The target was a bacterial DUF1653 domain-containing protein.

Target sequence: MTELANGLYRHYKGNDYQVIGVAGHTETEERLVVYKALYGDMGLWVRPLSMFIEQVEVDGVLKPRFEFIHE

Starting binder sequence: SLEKIAKRFIKALKKAKTEEQLLLVMIEIIFAIRQLNKKDKRRLKQLLVEGVNKDIPSKTAAPVTDDGAPGLMVKMKKSGVTVKFFWENN

Here is the predicted structure of the unmutated complex.
Amino acid sequence: MTELANGLYRHYKGNDYQVIGVAGHTETEERLVVYKALYGDMGLWVRPLSMFIEQVEVDGVLKPRFEFIHE
Amino acid sequence: SLEKIAKRFIKALKKAKTEEQLLLVMIEIIFAIRQLNKKDKRRLKQLLVEGVNKDIPSKTAAPVTDDGAPGLMVKMKKSGVTVKFFWENN
Repeated sequence: MTELANGLYRHYKGNDYQVIGVAGHTETEERLVVYKALYGDMGLWVRPLSMFIEQVEVDGVLKPRFEFIHE
Repeated sequence: SLEKIAKRFIKALKKAKTEEQLLLVMIEIIFAIRQLNKKDKRRLKQLLVEGVNKDIPSKTAAPVTDDGAPGLMVKMKKSGVTVKFFWENN
């Protein structure tokens, strides 16, 4: 099982999010991460899993877009 | 048609009473959008934003972490729901 861990994640720009779960499409391998902002209006977000887990380059350094903190 | 599809999603978004119900609708919207060509994606997104958000300035300074990645954000409040799509450069 290669599921994303639920819990607290930190975006590389510093904001925190609670990952609620991962949704799958029965006809494709596309999976979506469902998460909630822990700031402002506590907005609900949905984003492709690949984009959630990818690395981004910040000032020449590769960092995860969202870093797992804890469950 | 896109208008008929949009009306179904708008109704479902406004009818959602829980975060779980809203999440299910958001997931269906994203999958539907991903199956469309570039022109139809833009049209459906526009129809959803206009149909859900009552007094939308077309570009809001909402406090959203913007890193350019595509995605869907929805806010649920007692007065209703608002929707925002993130633009892609390409």

All structures and outcomes here were computed, and none was confirmed by experiment.

The first candidate carried F86I, in the binder's third strand. The starting design had no reliable placement on the target, so Phe86 had no assignable partners. Computed binding stayed about level, and the start remained the working design. The placement was just as uncertain with isoleucine, so little could be inferred about the position.

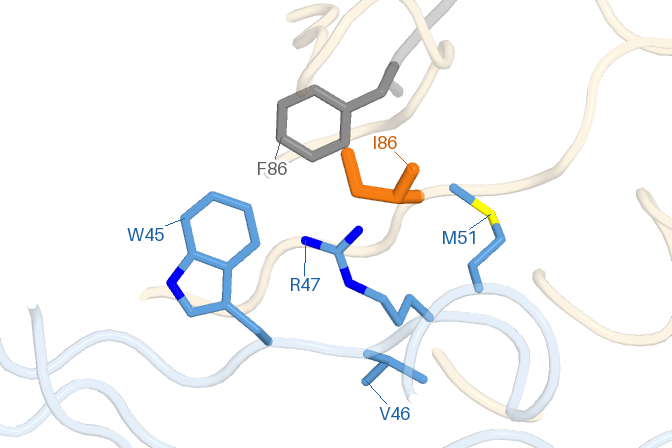
F86I near target Trp45, Val46, Arg47 and Met51, with the earlier binder overlaid on the new pose (old side chain gray, new one orange, target residues blue). Here and below, any dashes link polar atoms that lie close in one sampled model; the text follows the consensus of the predictions, so the two can differ.

I27D put a negative charge in the second helix, in place of an isoleucine whose contacts were likewise unknown. Computed binding went down. No dependable pose emerged, though aspartate's poor fit to helices may have contributed.

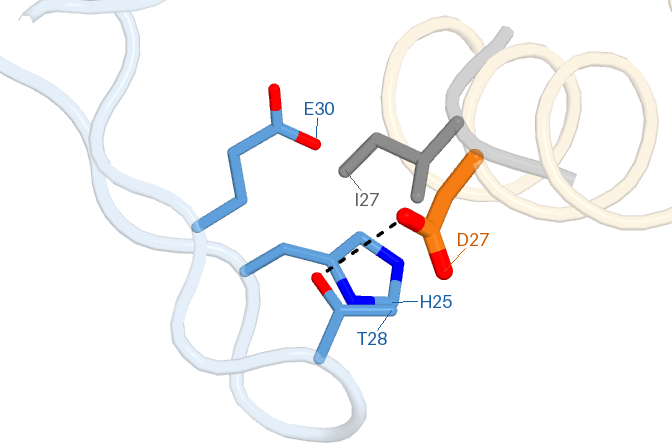
I27D near target His25, Thr28 and Glu30, with the earlier binder overlaid on the new pose.

One position earlier, M26T exchanged a flexible methionine with no defined partners for a small, polar threonine. This lowered computed binding. The binder's position stayed unresolved, leaving no contacts to explain the drop.

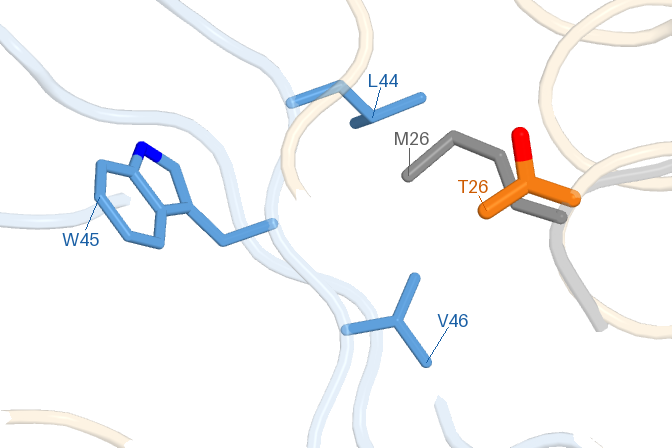
M26T beside target Leu44, Trp45 and Val46.

M26R replaced the same methionine with a long, positively charged side chain. Computed binding again went down, still without a settled pose. Length alone was apparently not enough to stand in for methionine.

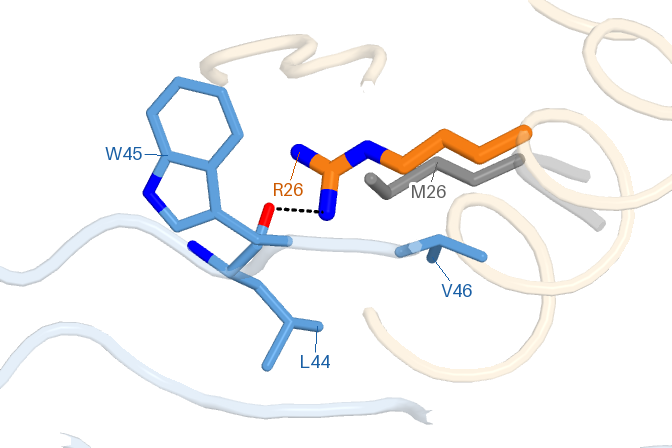
M26R with target Leu44, Trp45 and Val46.

In the first strand, D66L swapped an aspartate of unknown contacts for a hydrophobic leucine. The result was a fall in computed binding. The charge may have been useful, but the complex was too uncertain to show how.

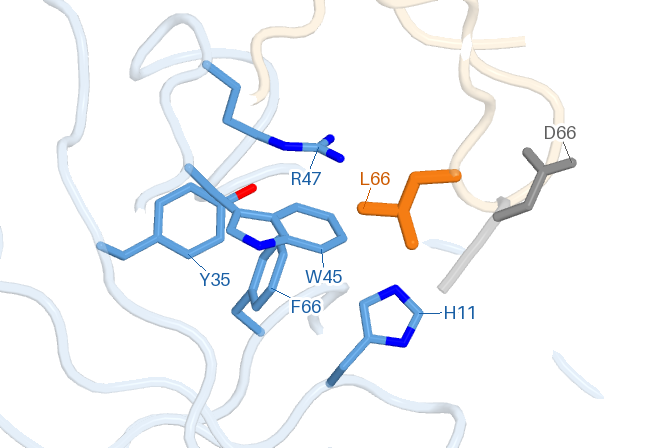
D66L among target His11, Tyr35, Trp45, Arg47 and Phe66.

M26I returned to binder Met26, keeping it hydrophobic but making it shorter and branched. Computed binding went down, and the placement remained unclear. With threonine, arginine and isoleucine all behind it, methionine's mix of flexibility and nonpolar character seemed preferred in the starting design.

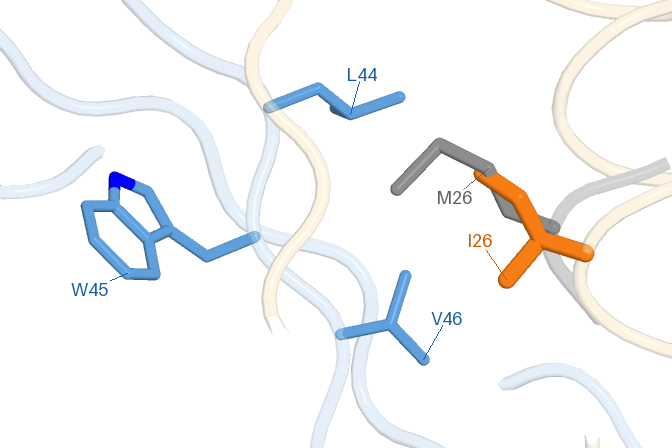
M26I next to target Leu44, Trp45 and Val46.

V74A trimmed a second-strand valine with no established target contact. It brought computed binding down, so the working design was still the start. There was no trustworthy pose to interpret, but alanine may have supported the binder's own sheet less well.

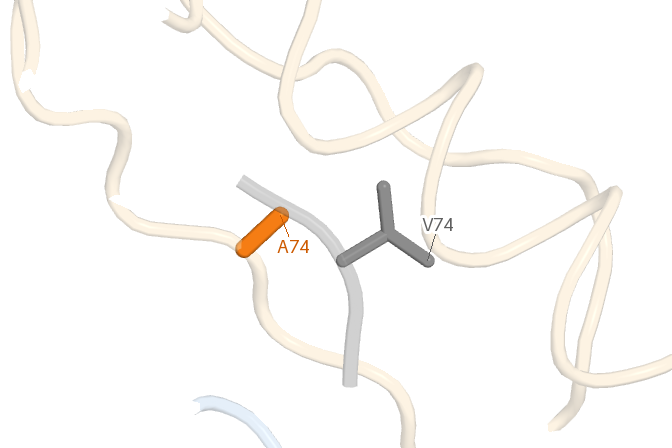
V74A, with the earlier binder overlaid on the new pose and no target residue near enough to draw.

E88P placed a proline in the loop near the binder's C-terminus, where Glu88 had no known partners. Computed binding went up, and this became the working design. The binder now took a defined position, although Pro88 itself made no consistent contact with the target. The benefit was probably indirect, from stiffening the end of the third strand or removing a negative charge.

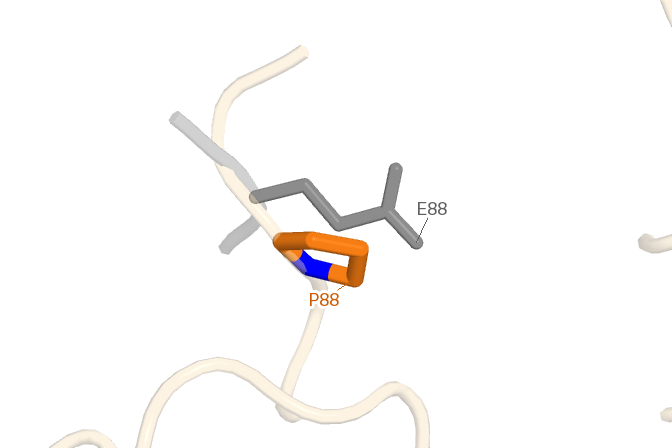
E88P, with no target residue near enough to draw.

In the new working design, binder Phe86 rested against target Trp45, and F86E replaced its ring with a carboxylate. Computed binding dropped. The defined pose was lost as well, plausibly because a charged side chain was a poor partner for the broad face of a tryptophan.

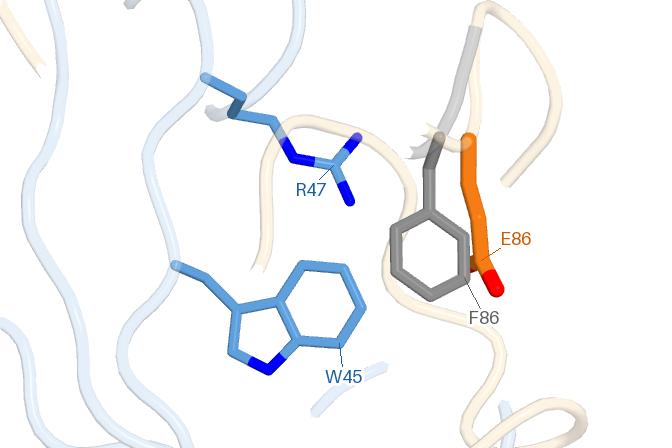
F86E beside target Trp45 and Arg47.

K84R kept the positive charge of a third-strand lysine that had no lasting contact with the target. Computed binding rose, and the replacement was carried forward. Arg84 formed a salt bridge with target Asp41, lay against Trp45, and made backbone hydrogen bonds with Leu44 and Val46. The binder also shifted: its Thr82 paired with the backbone of target Leu44, its Val83 met that same leucine, and its Asp67 gained a salt bridge to target Lys13. Binder Met26 meanwhile left target Leu44, Trp45 and Val46. Arginine's longer reach and flat charged group probably let it engage the aspartate and tryptophan together, helping the two strands pair.

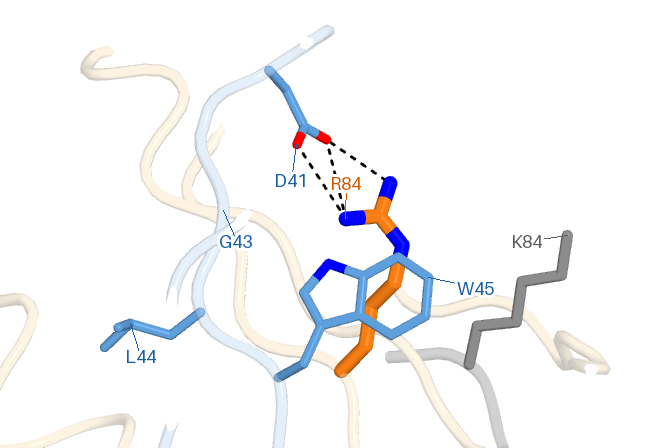
K84R with target Asp41, Gly43, Leu44 and Trp45, the earlier binder overlaid on the new pose.

I30L moved the branch point of a second-helix side chain that touched target Leu32 and Pro48. Computed binding went down. Leu30 kept only Leu32, and the pose changed. Binder Leu23 traded target Leu44 for Val46, and binder Phe31 lost target His25 and Leu32. New contacts from binder Ile27 to target Gly24 and binder Pro88 to target Pro48 apparently did not compensate.

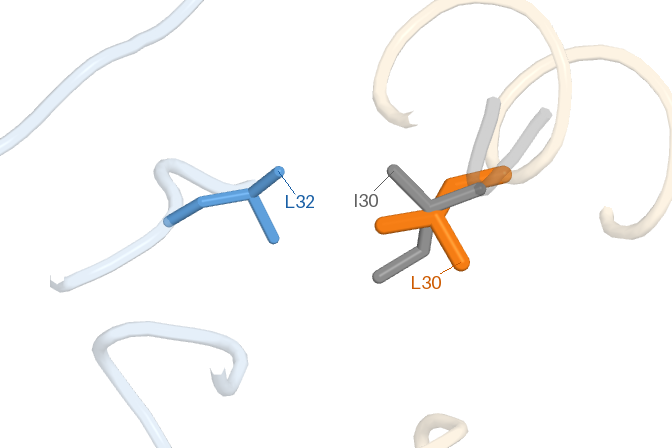
I30L against target Leu32, with the earlier binder overlaid on the new pose.

The next candidate combined R34E, D67E and F86Y. Binder Arg34 had lain against target Glu30. Binder Asp67 had hydrogen-bonded to target His11 and Tyr12 and formed salt bridges with Lys13 and Arg65, while binder Phe86 had touched target Trp45 and Arg47 and paired with the Val46 backbone. Computed binding went down sharply, and no reliable pose remained. Repulsion from Glu30, an overlong acid in a close polar network, or the added hydroxyl could each have been responsible, and their effects could not be separated.

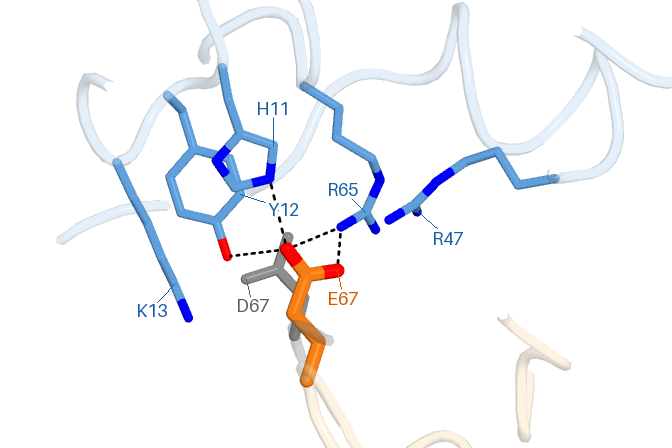
D67E among target His11, Tyr12, Lys13, Arg47 and Arg65.

F31N put a small amide in the second helix, where Phe31 had covered target His25, Glu30 and Leu32. Computed binding was essentially unchanged, and the working design kept phenylalanine. Asn31 only grazed target Glu29 and Leu32, which suggested that the ring's contacts were largely dispensable.

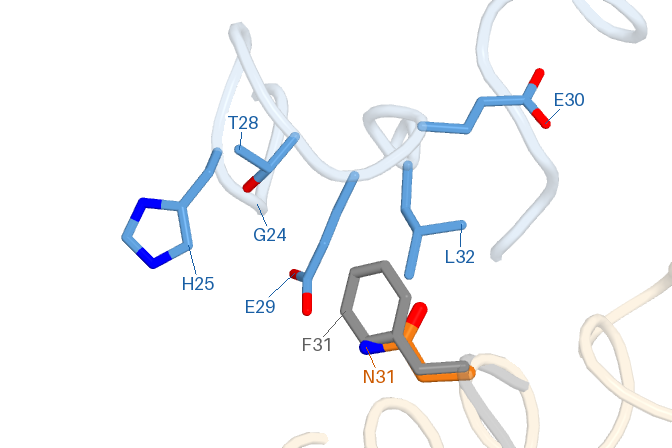
F31N near target Gly24, His25, Thr28, Glu29, Glu30 and Leu32.

F31V replaced the same ring with a compact hydrophobic side chain. This time computed binding fell steeply, and the binder could no longer be placed with confidence. Since asparagine had been tolerated, losing the ring was not a sufficient explanation. Valine branches right beside the backbone, which may have disturbed the helix or its fit here.

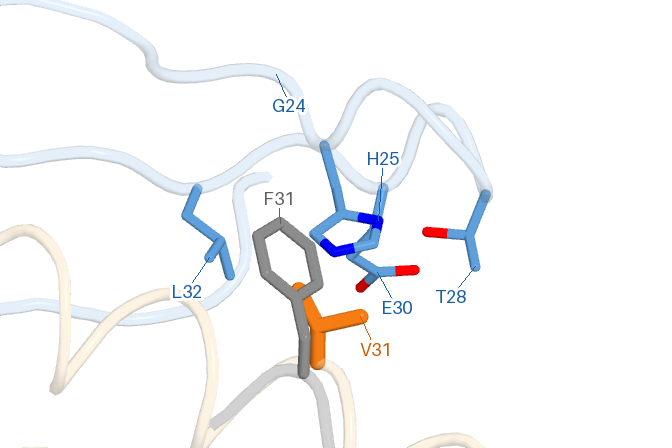
F31V near target Gly24, His25, Thr28, Glu30 and Leu32.

E19W, I27Y and W87L came together. In the second helix, Glu19 had formed a salt bridge with target Lys36 and touched Leu44, and Ile27 had met target Leu32. In the third strand, Trp87 had just brushed target Pro48 and Met51. Computed binding went down. Trp19 lay on target Val34 and Leu44 without the salt bridge, and Leu87 only skimmed Met51. Tyr27 hydrogen-bonded to the backbone of target Ala23 and Gly24 and spread over Gly24, His25, Glu30 and Leu32. The binder moved and gained contacts elsewhere, but its Leu23 came off target Val34 and Leu44, and its Phe31 off His25. The bulkier helix residues may have displaced more useful interactions than they added, though no single replacement could be blamed.

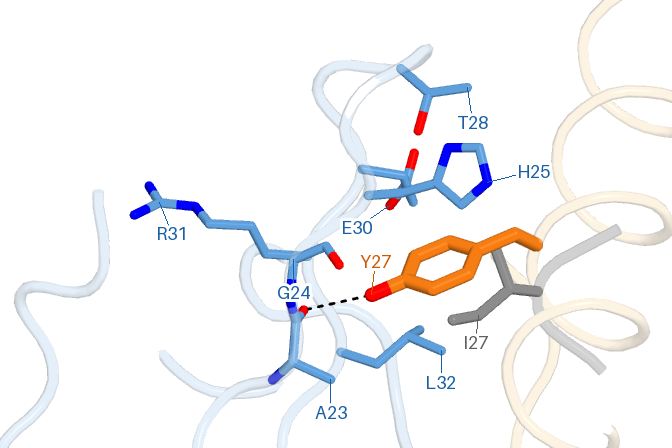
I27Y with target Ala23, Gly24, His25, Glu30 and Leu32, the earlier binder overlaid on the new pose.

L23I changed only the shape of the second-helix leucine that sat on target Val34 and Leu44. Computed binding went down by a wide margin, and the pose became indeterminate. As size and hydrophobicity hardly differed, this patch probably depended on leucine's branching farther from the backbone.

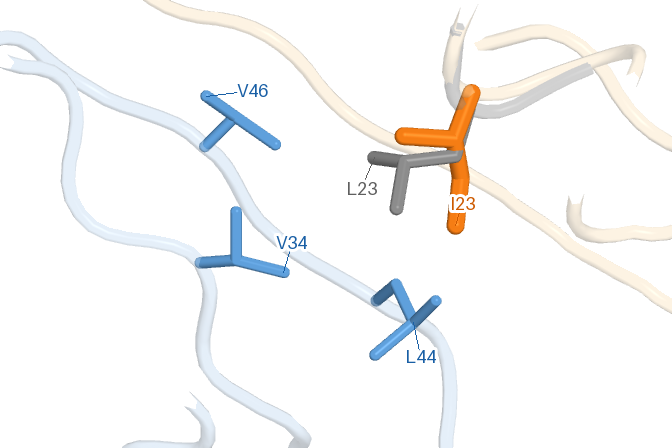
L23I beside target Val34, Leu44 and Val46.

Another candidate joined I27L, I30L and F85I. Binder Ile27 had touched target Leu32, binder Ile30 had touched Leu32 and Pro48, and Phe85 in the third strand had leaned on target Val46. Computed binding went up strongly, and all three replacements entered the working design. Leu27 reached target Ala23, Leu32 and Val46, Leu30 met Leu32 and Val46, and Ile85 stayed on Val46. Binder Glu28 and Thr82 gained hydrogen bonds to target His25 and Asp41 respectively, and binder Arg34 reached target Pro48. The three side chains seemed to fit around Val46 as a group. I30L alone had lowered computed binding, so its effect either depended on its neighbors or was outweighed by theirs.

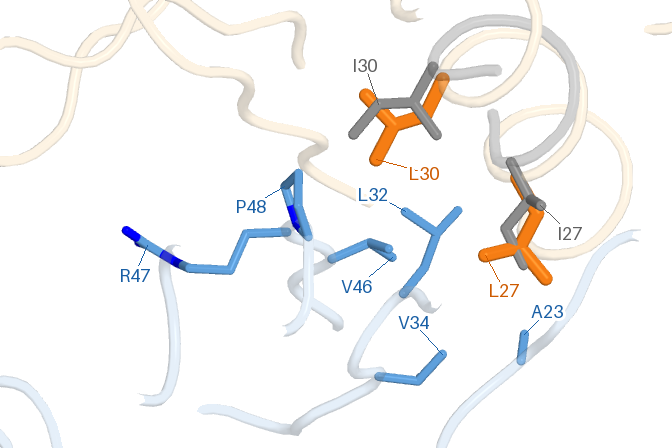
I27L and I30L among target Ala23, Leu32, Val34, Val46, Arg47 and Pro48.

R84F put an aromatic ring in place of the arginine that bridged to target Asp41, lay on Trp45 and paired with the Leu44 and Val46 backbone. A large drop in computed binding followed, and the working design was left as it was. No dependable pose survived. Taken with the lysine result, this suggested that the site needed both arginine's charge and its shape.

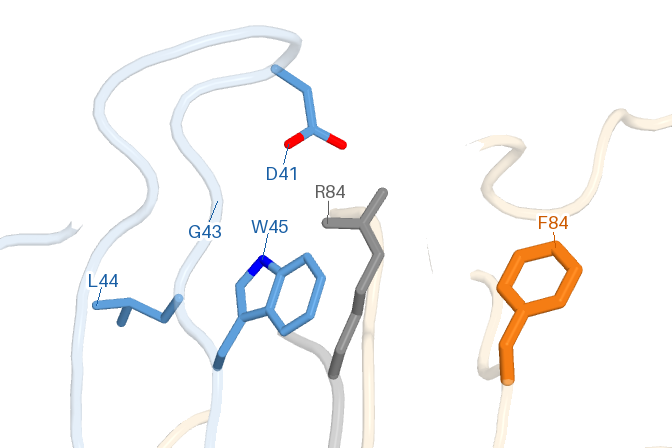
R84F with target Asp41, Gly43, Leu44 and Trp45, the variant overlaid on the earlier design's pose.

The best design overall was the candidate that added I27L, I30L and F85I to E88P and K84R. Its computed binding was far above that of the start, and its interface was predicted with confidence.

Best binder sequence: SLEKIAKRFIKALKKAKTEEQLLLVMLEILFAIRQLNKKDKRRLKQLLVEGVNKDIPSKTAAPVTDDGAPGLMVKMKKSGVTVRIFWPNN

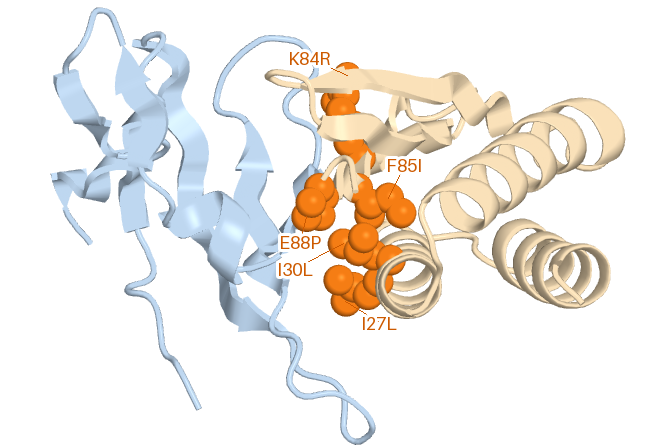
The whole final complex, with the target pale blue, the binder pale orange and the side chains that differ from the start as orange spheres.

Overall, the predictions favored a binder that paired a strand with the target's backbone at Leu44 and Val46, through binder positions 82, 84 and 86. Arginine suited position 84, where it spanned target Asp41 and Trp45, and phenylalanine suited position 86, also against Trp45. Proline was preferred at 88 and touched target Met51 in the best design. Alongside the strand, the predictions favored helix leucines at 23, 27 and 30 together with Ile85, covering the target's hydrophobic patch of Ala23, Leu32, Val34, Leu44 and Val46. Complementary charges surrounded this core, with binder Glu19 facing target Lys36, binder Arg34 facing Glu30, binder Asp66 facing Arg47, and binder Asp67 facing Lys13 and Arg65.

The predictions disfavored branching next to the backbone at binder positions 23 and 31, an acid at 27 or 86, and phenylalanine at 84, as well as the replacements tried at Met26 and Val74 in the starting design. Every candidate that altered one of the surrounding charged residues also lost computed binding, though mostly in combination with other changes. Fit appeared to matter more than bulk, and neighboring hydrophobic positions were best judged together.